# Nanobody substitutions against holo-[acyl-carrier-protein] synthase

A phenylalanine stands out among the largely aliphatic strand residues that form this site on holo-[acyl-carrier-protein] synthase from Synergistota. The binder is a nanobody (VHH). All structures and binding changes described here come from computation, and none has been checked by experiment.

Target sequence: MIIGVGVDMCSIARMRGKIGVPGFLERVFVEEELEYAMGRHDPAQSLAASFAAREAVAKAFGIGLARMGFKGAWVRRTSSGPVVCLDDKMVKYGEGIGLRSVHLSITHEGGMALAFVVLEGDG

Starting nanobody: QLQLVESGGGLVQAGGSLRLSCTASGSSLIMGWFRQGPGKEREFVAVIIVENGVTYYVDSVKGRFTISRDNAKNTLYLQMNSLKSEDTAVYYCAAVVLRNLLQLYWGKGTRVTVSS

Predicted complex (target, then binder):
């Protein structure tokens, strides 16, 4: 069953402006996200998606980004699409609420990256 | 694929009410509303989980907007009360289907204008 839903959007242009801010990328993103994004033609597009995904995950869990932390969740790009990874504390939190799967969809619309997160579990 | 058709948009005075409808051509796990105001980024408004009717809202519309669904008609509604000028936007119906991956489908939108 669905036990949580989160949706968020992040401006690609706003993210592009943040790339040059000292310390921003390292504070917000994990190394594998940065390695992926910096290998792309427009890193801001991938980074905006990763940022929107974090917000969507936090909303789906109902705890907000401040409690989850920027590195509580991240996006791993795989050959079959993007997936959500959770740090140890978020895995434990998920177990406590019956989480079995985290589903992620990323799309880009009108200069925005959109992330849609669905938590599936036993309830 | 899945088709979504919105209706019910229009011009309304501040403080007024409007009801949006969205008819879907097939089944989905989640349906919802998004909006995009003039010169603004698209934002989430509300979603409903089809299987159990659980709803989620953005804070700015809580207590004023109600999302609901008629399962027999496969139709999603958004009742918008106490409308404000900042609610002026194109409202998009969205549906989420889960197969191997989440697939997100959009309607073409319906315009809501709130005048003072």
């Amino acid at each position: 069953m669905i036990i949580g839903v989160g949706v968020d959007m992040c401006s690609i242009a706003r993210m592009r402006g943040k790339i040059g801010v000292p310390g921003f990328l390292e504070r917000v993103f994990v190394e594998e996200e940065l390695e992926y994004a910096m290998g792309r033609h427009d890193p801001a597009q991938s980074l905006a998606a990763s940022f929107a995904a974090r917000e969507a995950v936090a909303k789906a869990f109902g705890i907000g980004l401040a409690r989850m932390g920027f590195k509580g969740a991240w996006v791993r790009r795989t050959s079959s699409g993007p997936v959500v990874c959770l740090d140890d504390k978020m895995v434990k939190y998920g177990e406590g609420i019956g989480l079995r799967s985290v589903h992620l969809s990323i799309t880009h619309e009108g200069g925005m990256a959109l992330a849609f997160v669905v938590l599936e579990g036993d309830g | 694929q899945l088709q979504l058709v919105e209706s019910g948009g229009g011009l309304v005075q501040a403080g007024g009410s409007l009801r949006l409808s969205c008819t879907a051509s097939g089944s989905s796990l989640i349906m919802g509303w998004f909006r995009q105001g003039p010169g603004k980024e698209r934002e989430f408004v509300a979603v409903i989980i089809v299987e159990n009717g659980v709803t989620y809202y953005v804070d700015s519309v809580k207590g004023r907007f109600t999302i609901s669904r008629d399962n027999a008609k496969n139709t999603l509604y958004l009742q918008m009360n106490s409308l404000k000028s900042e609610d002026t936007a194109v409202y998009y119906c969205a549906a989420v289907v889960l197969r191997n991956l989440l697939q997100l489908y959009w309607g073409k939108g319906t315009r809501v204008t709130v005048s003072s």

Residues are numbered sequentially along each chain, not by an antibody scheme. At the start, that phenylalanine, target F116, touches binder I30, F34, V96, L102 and L104. Each round is compared with the parent sequence, meaning the best design up to that point.

## Round 1: L104R

Binder L104, which rests against target T107 and F116, becomes arginine. By the model's reckoning, the variant is a weaker binder than the parent sequence, which stays. No reliable pose emerges, though a charge is plausibly unwelcome on this mostly nonpolar surface.

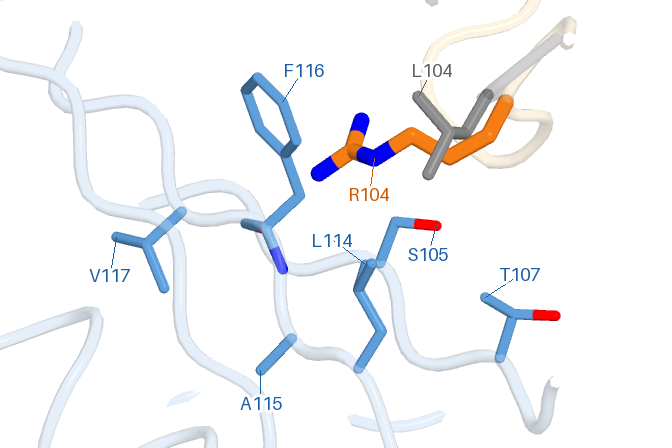
L104R overlaid on the parent pose near target T107, L114 and F116, with the old side chain gray, the new one orange and target residues blue. In every panel, a dashed line is a polar contact in that particular model; only those that persist from model to model count as bonds in the text.

## Round 2: E51R+L104R

L104R is now paired with arginine in place of binder E51, which only grazes target M1 and I2. When both enter the parent sequence, predicted binding is weakened, and the pair is dropped. The complex cannot be modelled with confidence. L104R could account for the loss, so this says little about E51R.

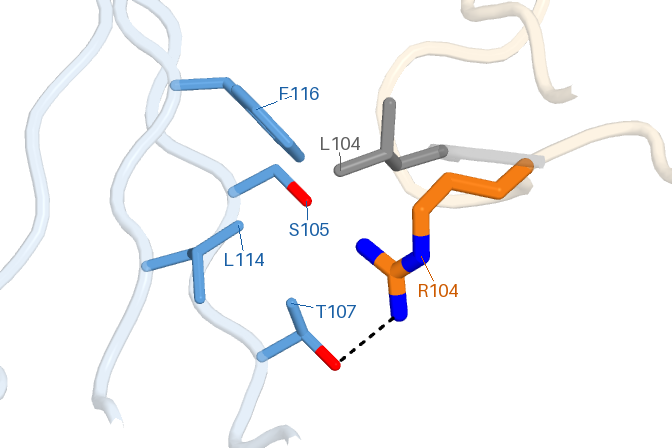
L104R beside target S105, T107, L114 and F116.

## Round 3: I49T+E51N

Binder I49, lying against target I2 and V5, becomes threonine, and the loosely engaged E51 becomes asparagine. The computed outcome is flat for binding, so the parent sequence stays. T49 keeps only the V5 contact, N51 brushes I2, and binder L102 loses target F116. This edge of the interface seems to tolerate small, neutral polar residues.

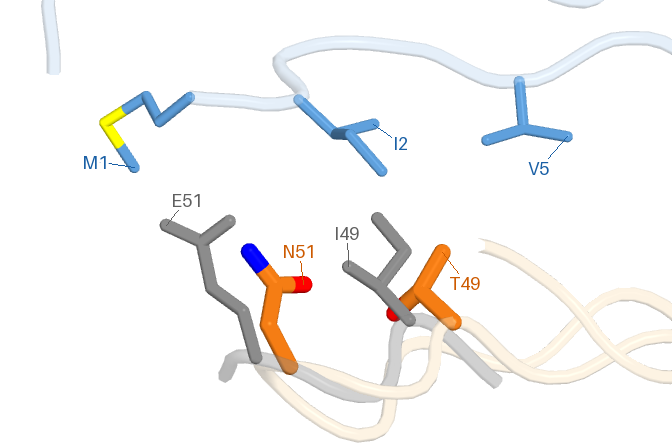
I49T+E51N beside target M1, I2 and V5.

## Round 4: E51R

Binder E51, at the fringe of target M1 and I2, changes to arginine alone. According to the prediction, this variant binds far better than the parent sequence, and it takes over that role.

R51 only skims target I2 through V5, but the nanobody shifts position. Binder I30 gains target V7, F34 gains E109, and F44 gains L114. Meanwhile binder E41 loses its hydrogen bond to S11 and its contact with M112, and binder L104 leaves F116. The benefit may come from this reseating more than from the arginine's own contacts.

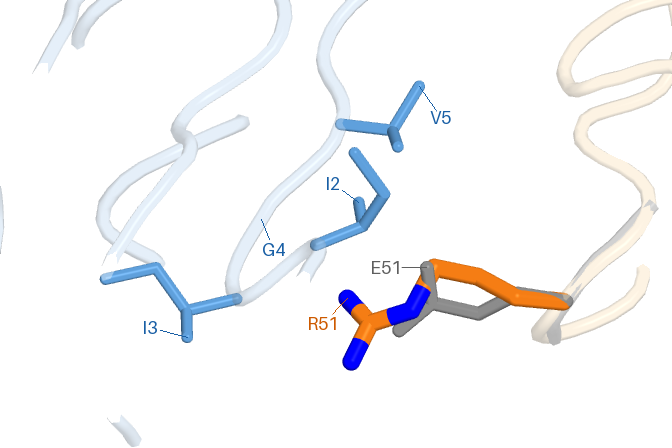
E51R near target I2, I3, G4 and V5, with the old binder overlaid on the new pose.

## Round 5: L102I

Binder L102, nestled among target H103, L104, S105, F116 and V118, becomes isoleucine. The model rates the variant a weaker binder than the parent sequence, so leucine stays. I102 reaches only target L104 and S105, suggesting that branching nearer the backbone fits less well in this design.

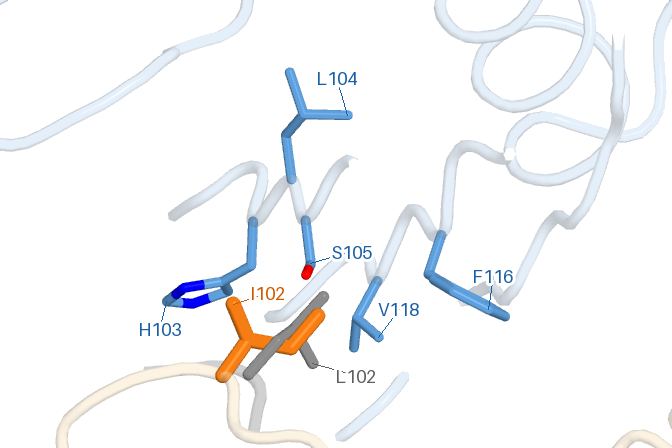
L102I among target H103, L104, S105, F116 and V118.

## Round 6: I49N+R51S

Binder I49, now against target V5 and V7, becomes asparagine, while R51, skimming I2 through V5, becomes serine. With these substitutions in the parent sequence, predicted binding is greatly weakened, and neither is kept.

N49 hydrogen-bonds to the V5 backbone but gives up V7, and S51 makes no lasting contact. Binder I30 also loses V7, and a salt bridge between binder R42 and target E109 disappears. The new hydrogen bond apparently cannot repay these losses, which cannot be assigned to either substitution alone.

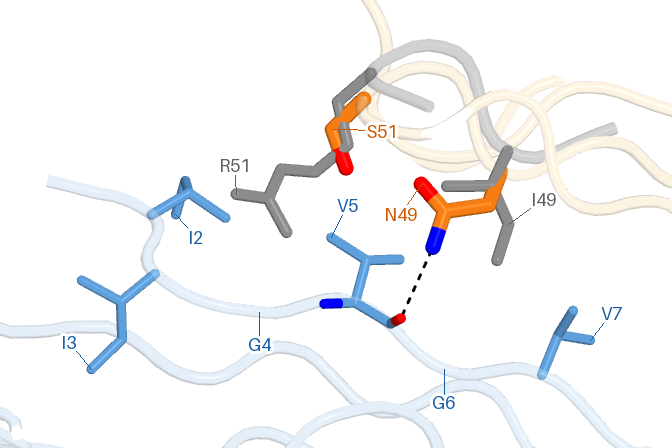
I49N+R51S along target I2 through V7.

## Round 7: I30S+Y56L

Binder I30, covering target V5, V7 and F116, becomes serine, and binder Y56, against target V7 and K59, becomes leucine. The computed outcome is positive for binding, and the double variant becomes the parent sequence.

S30 hardly reaches F116, while L56 lies along V7, D8 and M9. A better fit of leucine to that strand may outweigh the lost packing, although this round alone cannot separate the two effects.

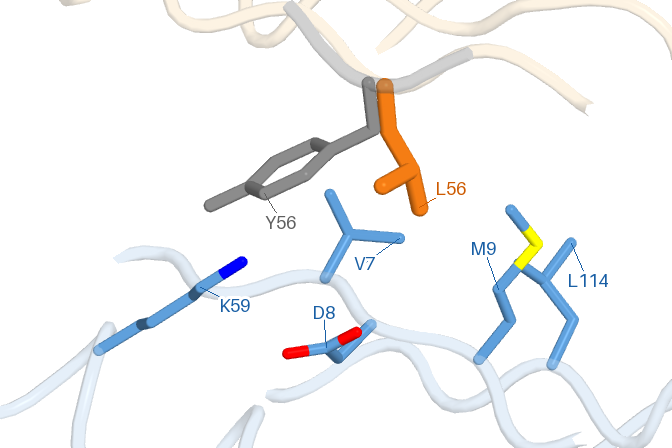
Y56L near target V7, D8, M9 and K59.

## Round 8: L56Y+Q103E

Binder L56, on target V7, D8 and M9, reverts to tyrosine, and binder Q103, which has no stable target contact, becomes glutamate. The prediction has this variant binding far worse than the parent sequence, and it is set aside. No dependable pose is available to explain why. The bulkier ring, the added charge or both could be responsible.

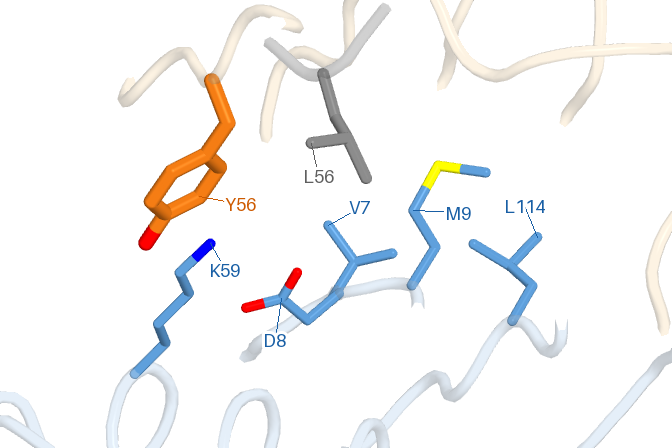
L56Y near target V7, D8, M9 and K59.

## Round 9: S30I

Binder S30, in only faint contact with target F116, returns to isoleucine. By the model's reckoning, this is a much stronger binder, and it becomes the parent sequence. I30 again spans V5, V7 and F116, and binder L29 gains target I2, probably burying nonpolar surface that serine leaves open.

This design differs from the round 4 variant only by Y56L, so the predicted advantage over that variant belongs to the leucine.

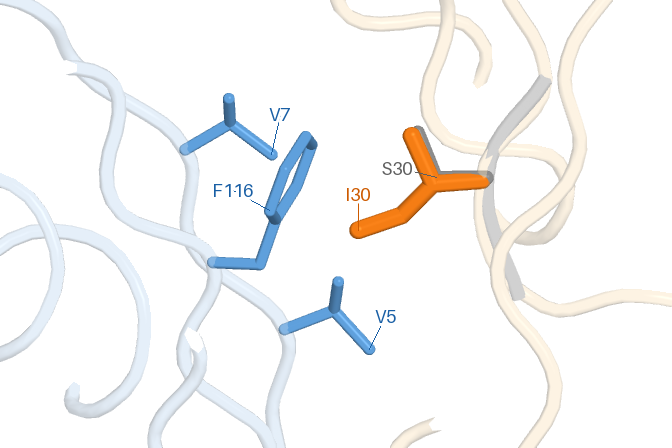
S30I beside target V5, V7 and F116.

## Round 10: V96I+Q103E

Binder V96, touching target F116, becomes isoleucine, and the unengaged binder Q103 becomes glutamate. When the pair is introduced, predicted binding is essentially unchanged, and the parent sequence stays. I96 still meets F116, and E103 finds no steady partner. The apparent tolerance of glutamate points to L56Y as the likelier problem in round 8.

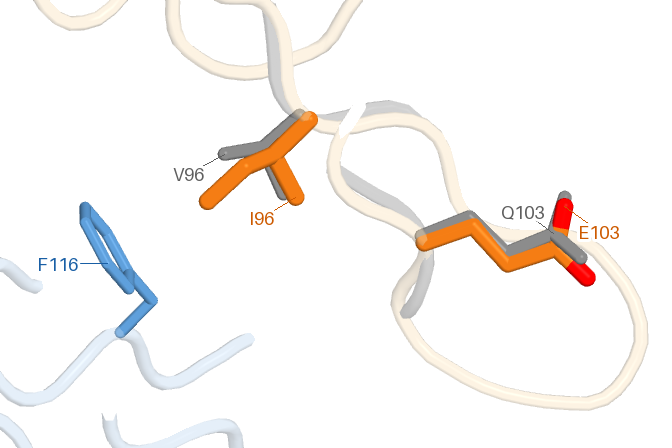
V96I+Q103E with target F116.

## Round 11: L56F

Binder L56, lying along target V7, D8 and M9, becomes phenylalanine. Against the parent sequence, the computed outcome is strongly negative for binding, so leucine is retained. F56 holds D8 and M9 but loses V7, while binder W106 picks up target E109. Since tyrosine also trails leucine, this spot seems to suit a branched aliphatic side chain better than a flat ring.

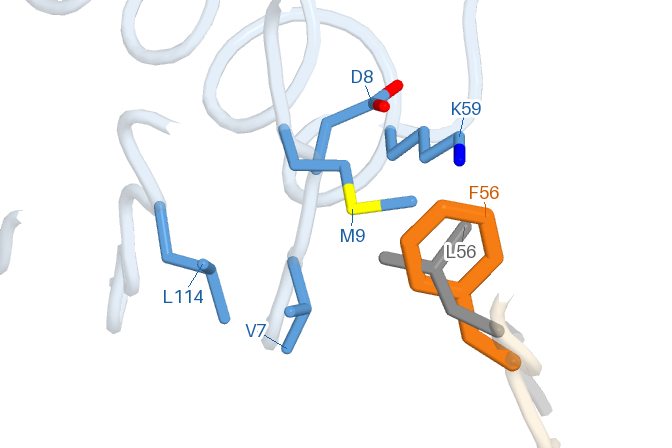
L56F near target V7, D8, M9 and K59.

## Round 12: V96W

Binder V96, next to target F116, grows to tryptophan. According to the prediction, the variant binds about as well as the parent sequence, which stays. W96 keeps F116 and hydrogen-bonds to target S105, but binder F34 loses target L114 and binder L102 loses target L104. The gains and losses may cancel.

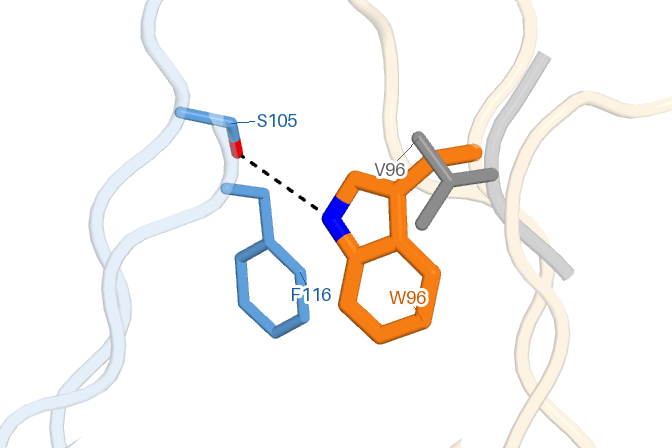
V96W beside target S105 and F116.

## Round 13: I30N+L102F

Binder I30, on target V5, V7 and F116, becomes asparagine. Binder L102, among target H103, L104, S105, F116 and V118, becomes phenylalanine. The model judges the variant a much weaker binder than the parent sequence, and it is discarded. Its pose is too uncertain to read. Polarity at position 30 and bulk at 102 could each disturb the packing around F116.

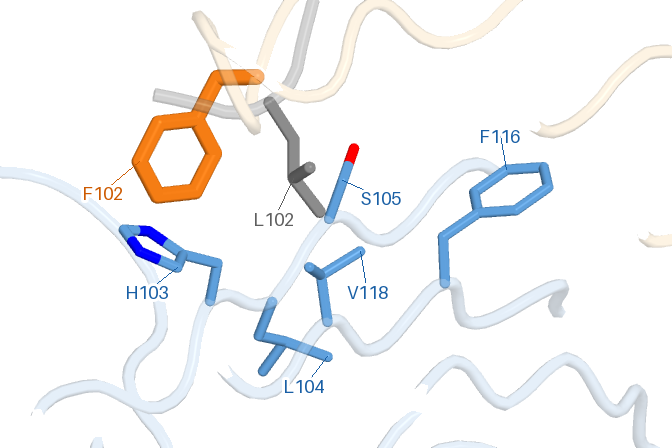
L102F overlaid on the parent pose among target H103, L104, S105, F116 and V118.

## Round 14: L102I

Binder L102, still touching target H103, L104, S105, F116 and V118, again becomes isoleucine, now with L56 present. Introducing it leaves predicted binding essentially unchanged, and the parent sequence stays.

This time I102 preserves all of leucine's contacts, which may explain the contrast with round 5. The two backgrounds differ only at binder position 56, and the contacts do not show how that influences this spot.

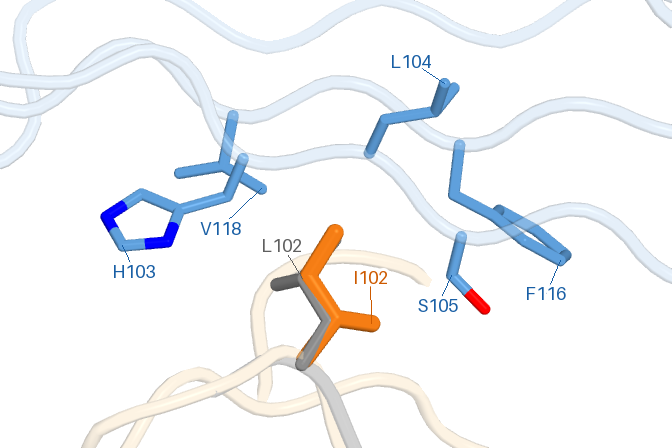
L102I among target H103, L104, S105, F116 and V118.

## Round 15: L102Y

Binder L102, reaching from target H103, L104 and S105 across to F116 and V118, becomes tyrosine. The computed effect on binding is strongly negative, leaving the parent sequence in place.

Y102 touches and hydrogen-bonds to target H103 and makes a backbone hydrogen bond to S105, but loses target L104, F116 and V118. Its neighbors rearrange: binder L101 meets H103 and V118, binder L98 moves from H103 to I2, and binder L29 loses I2. The ring is probably too large for leucine's place, and the polar contacts seem not to compensate.

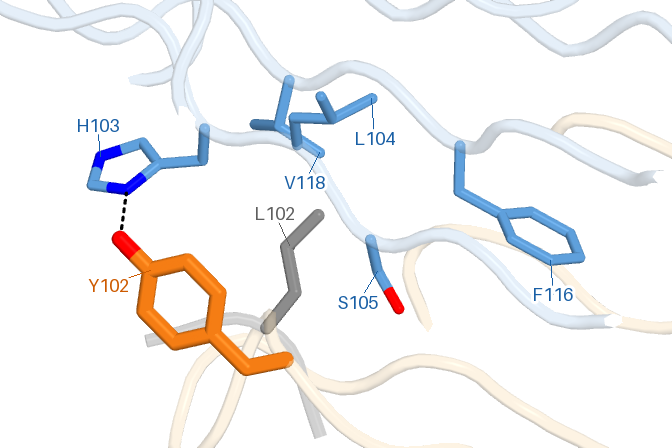
L102Y among target H103, L104, S105, F116 and V118.

## Round 16: I30D

Binder I30, spanning target V5, V7 and F116, becomes aspartate. The variant is predicted to bind far worse than the parent sequence and is not kept. It cannot be placed reliably on the target, but burying a carboxylate against these nonpolar residues should be costly, consistent with isoleucine's lead over serine.

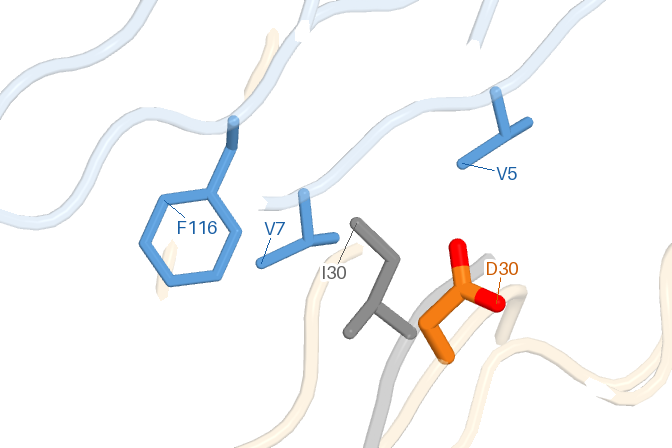
I30D overlaid on the parent pose beside target V5, V7 and F116.

## E51R+Y56L and what the target favors

The best design overall is the round 9 variant, which differs from the start by E51R+Y56L. It is predicted to bind far better than the starting nanobody, with a confidently modelled interface.

Final nanobody: QLQLVESGGGLVQAGGSLRLSCTASGSSLIMGWFRQGPGKEREFVAVIIVRNGVTLYVDSVKGRFTISRDNAKNTLYLQMNSLKSEDTAVYYCAAVVLRNLLQLYWGKGTRVTVSS

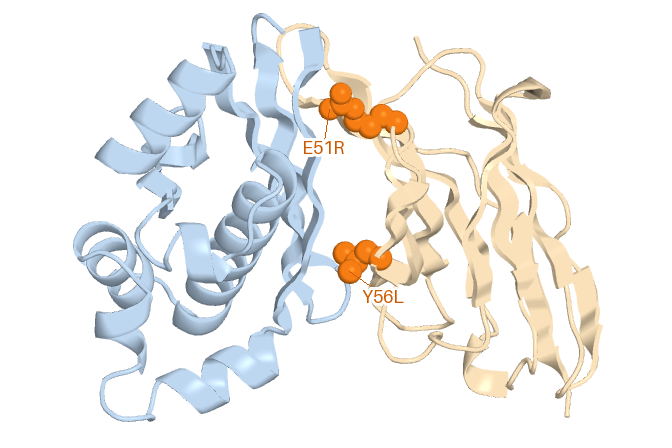
The final complex, with the target pale blue, the binder pale orange and the E51R+Y56L side chains as orange spheres.

The predictions favor close nonpolar packing across the target's strands. Binder I30 covers target V5, V7 and F116, L56 follows V7 through M9, and L102 fits between H103, S105, F116 and V118. Binder L29, F34, F44, V47, I49, V96 and L98 extend this surface, with position 96 accepting larger hydrophobic residues for no predicted gain.

Arginine is favored at binder position 51, where in the final model it lies against target I2 and V5 and hydrogen-bonds to the I2 backbone. Binder R42 adds a salt bridge to target E109 and a backbone hydrogen bond with G110, though no substitution tests it.

The predictions argue against polar or charged residues at binder position 30, aromatic rings at 56 and 102, arginine at 104, and the I49N+R51S pair. They favor keeping well-fitted aliphatic contacts over trading them for new hydrogen bonds.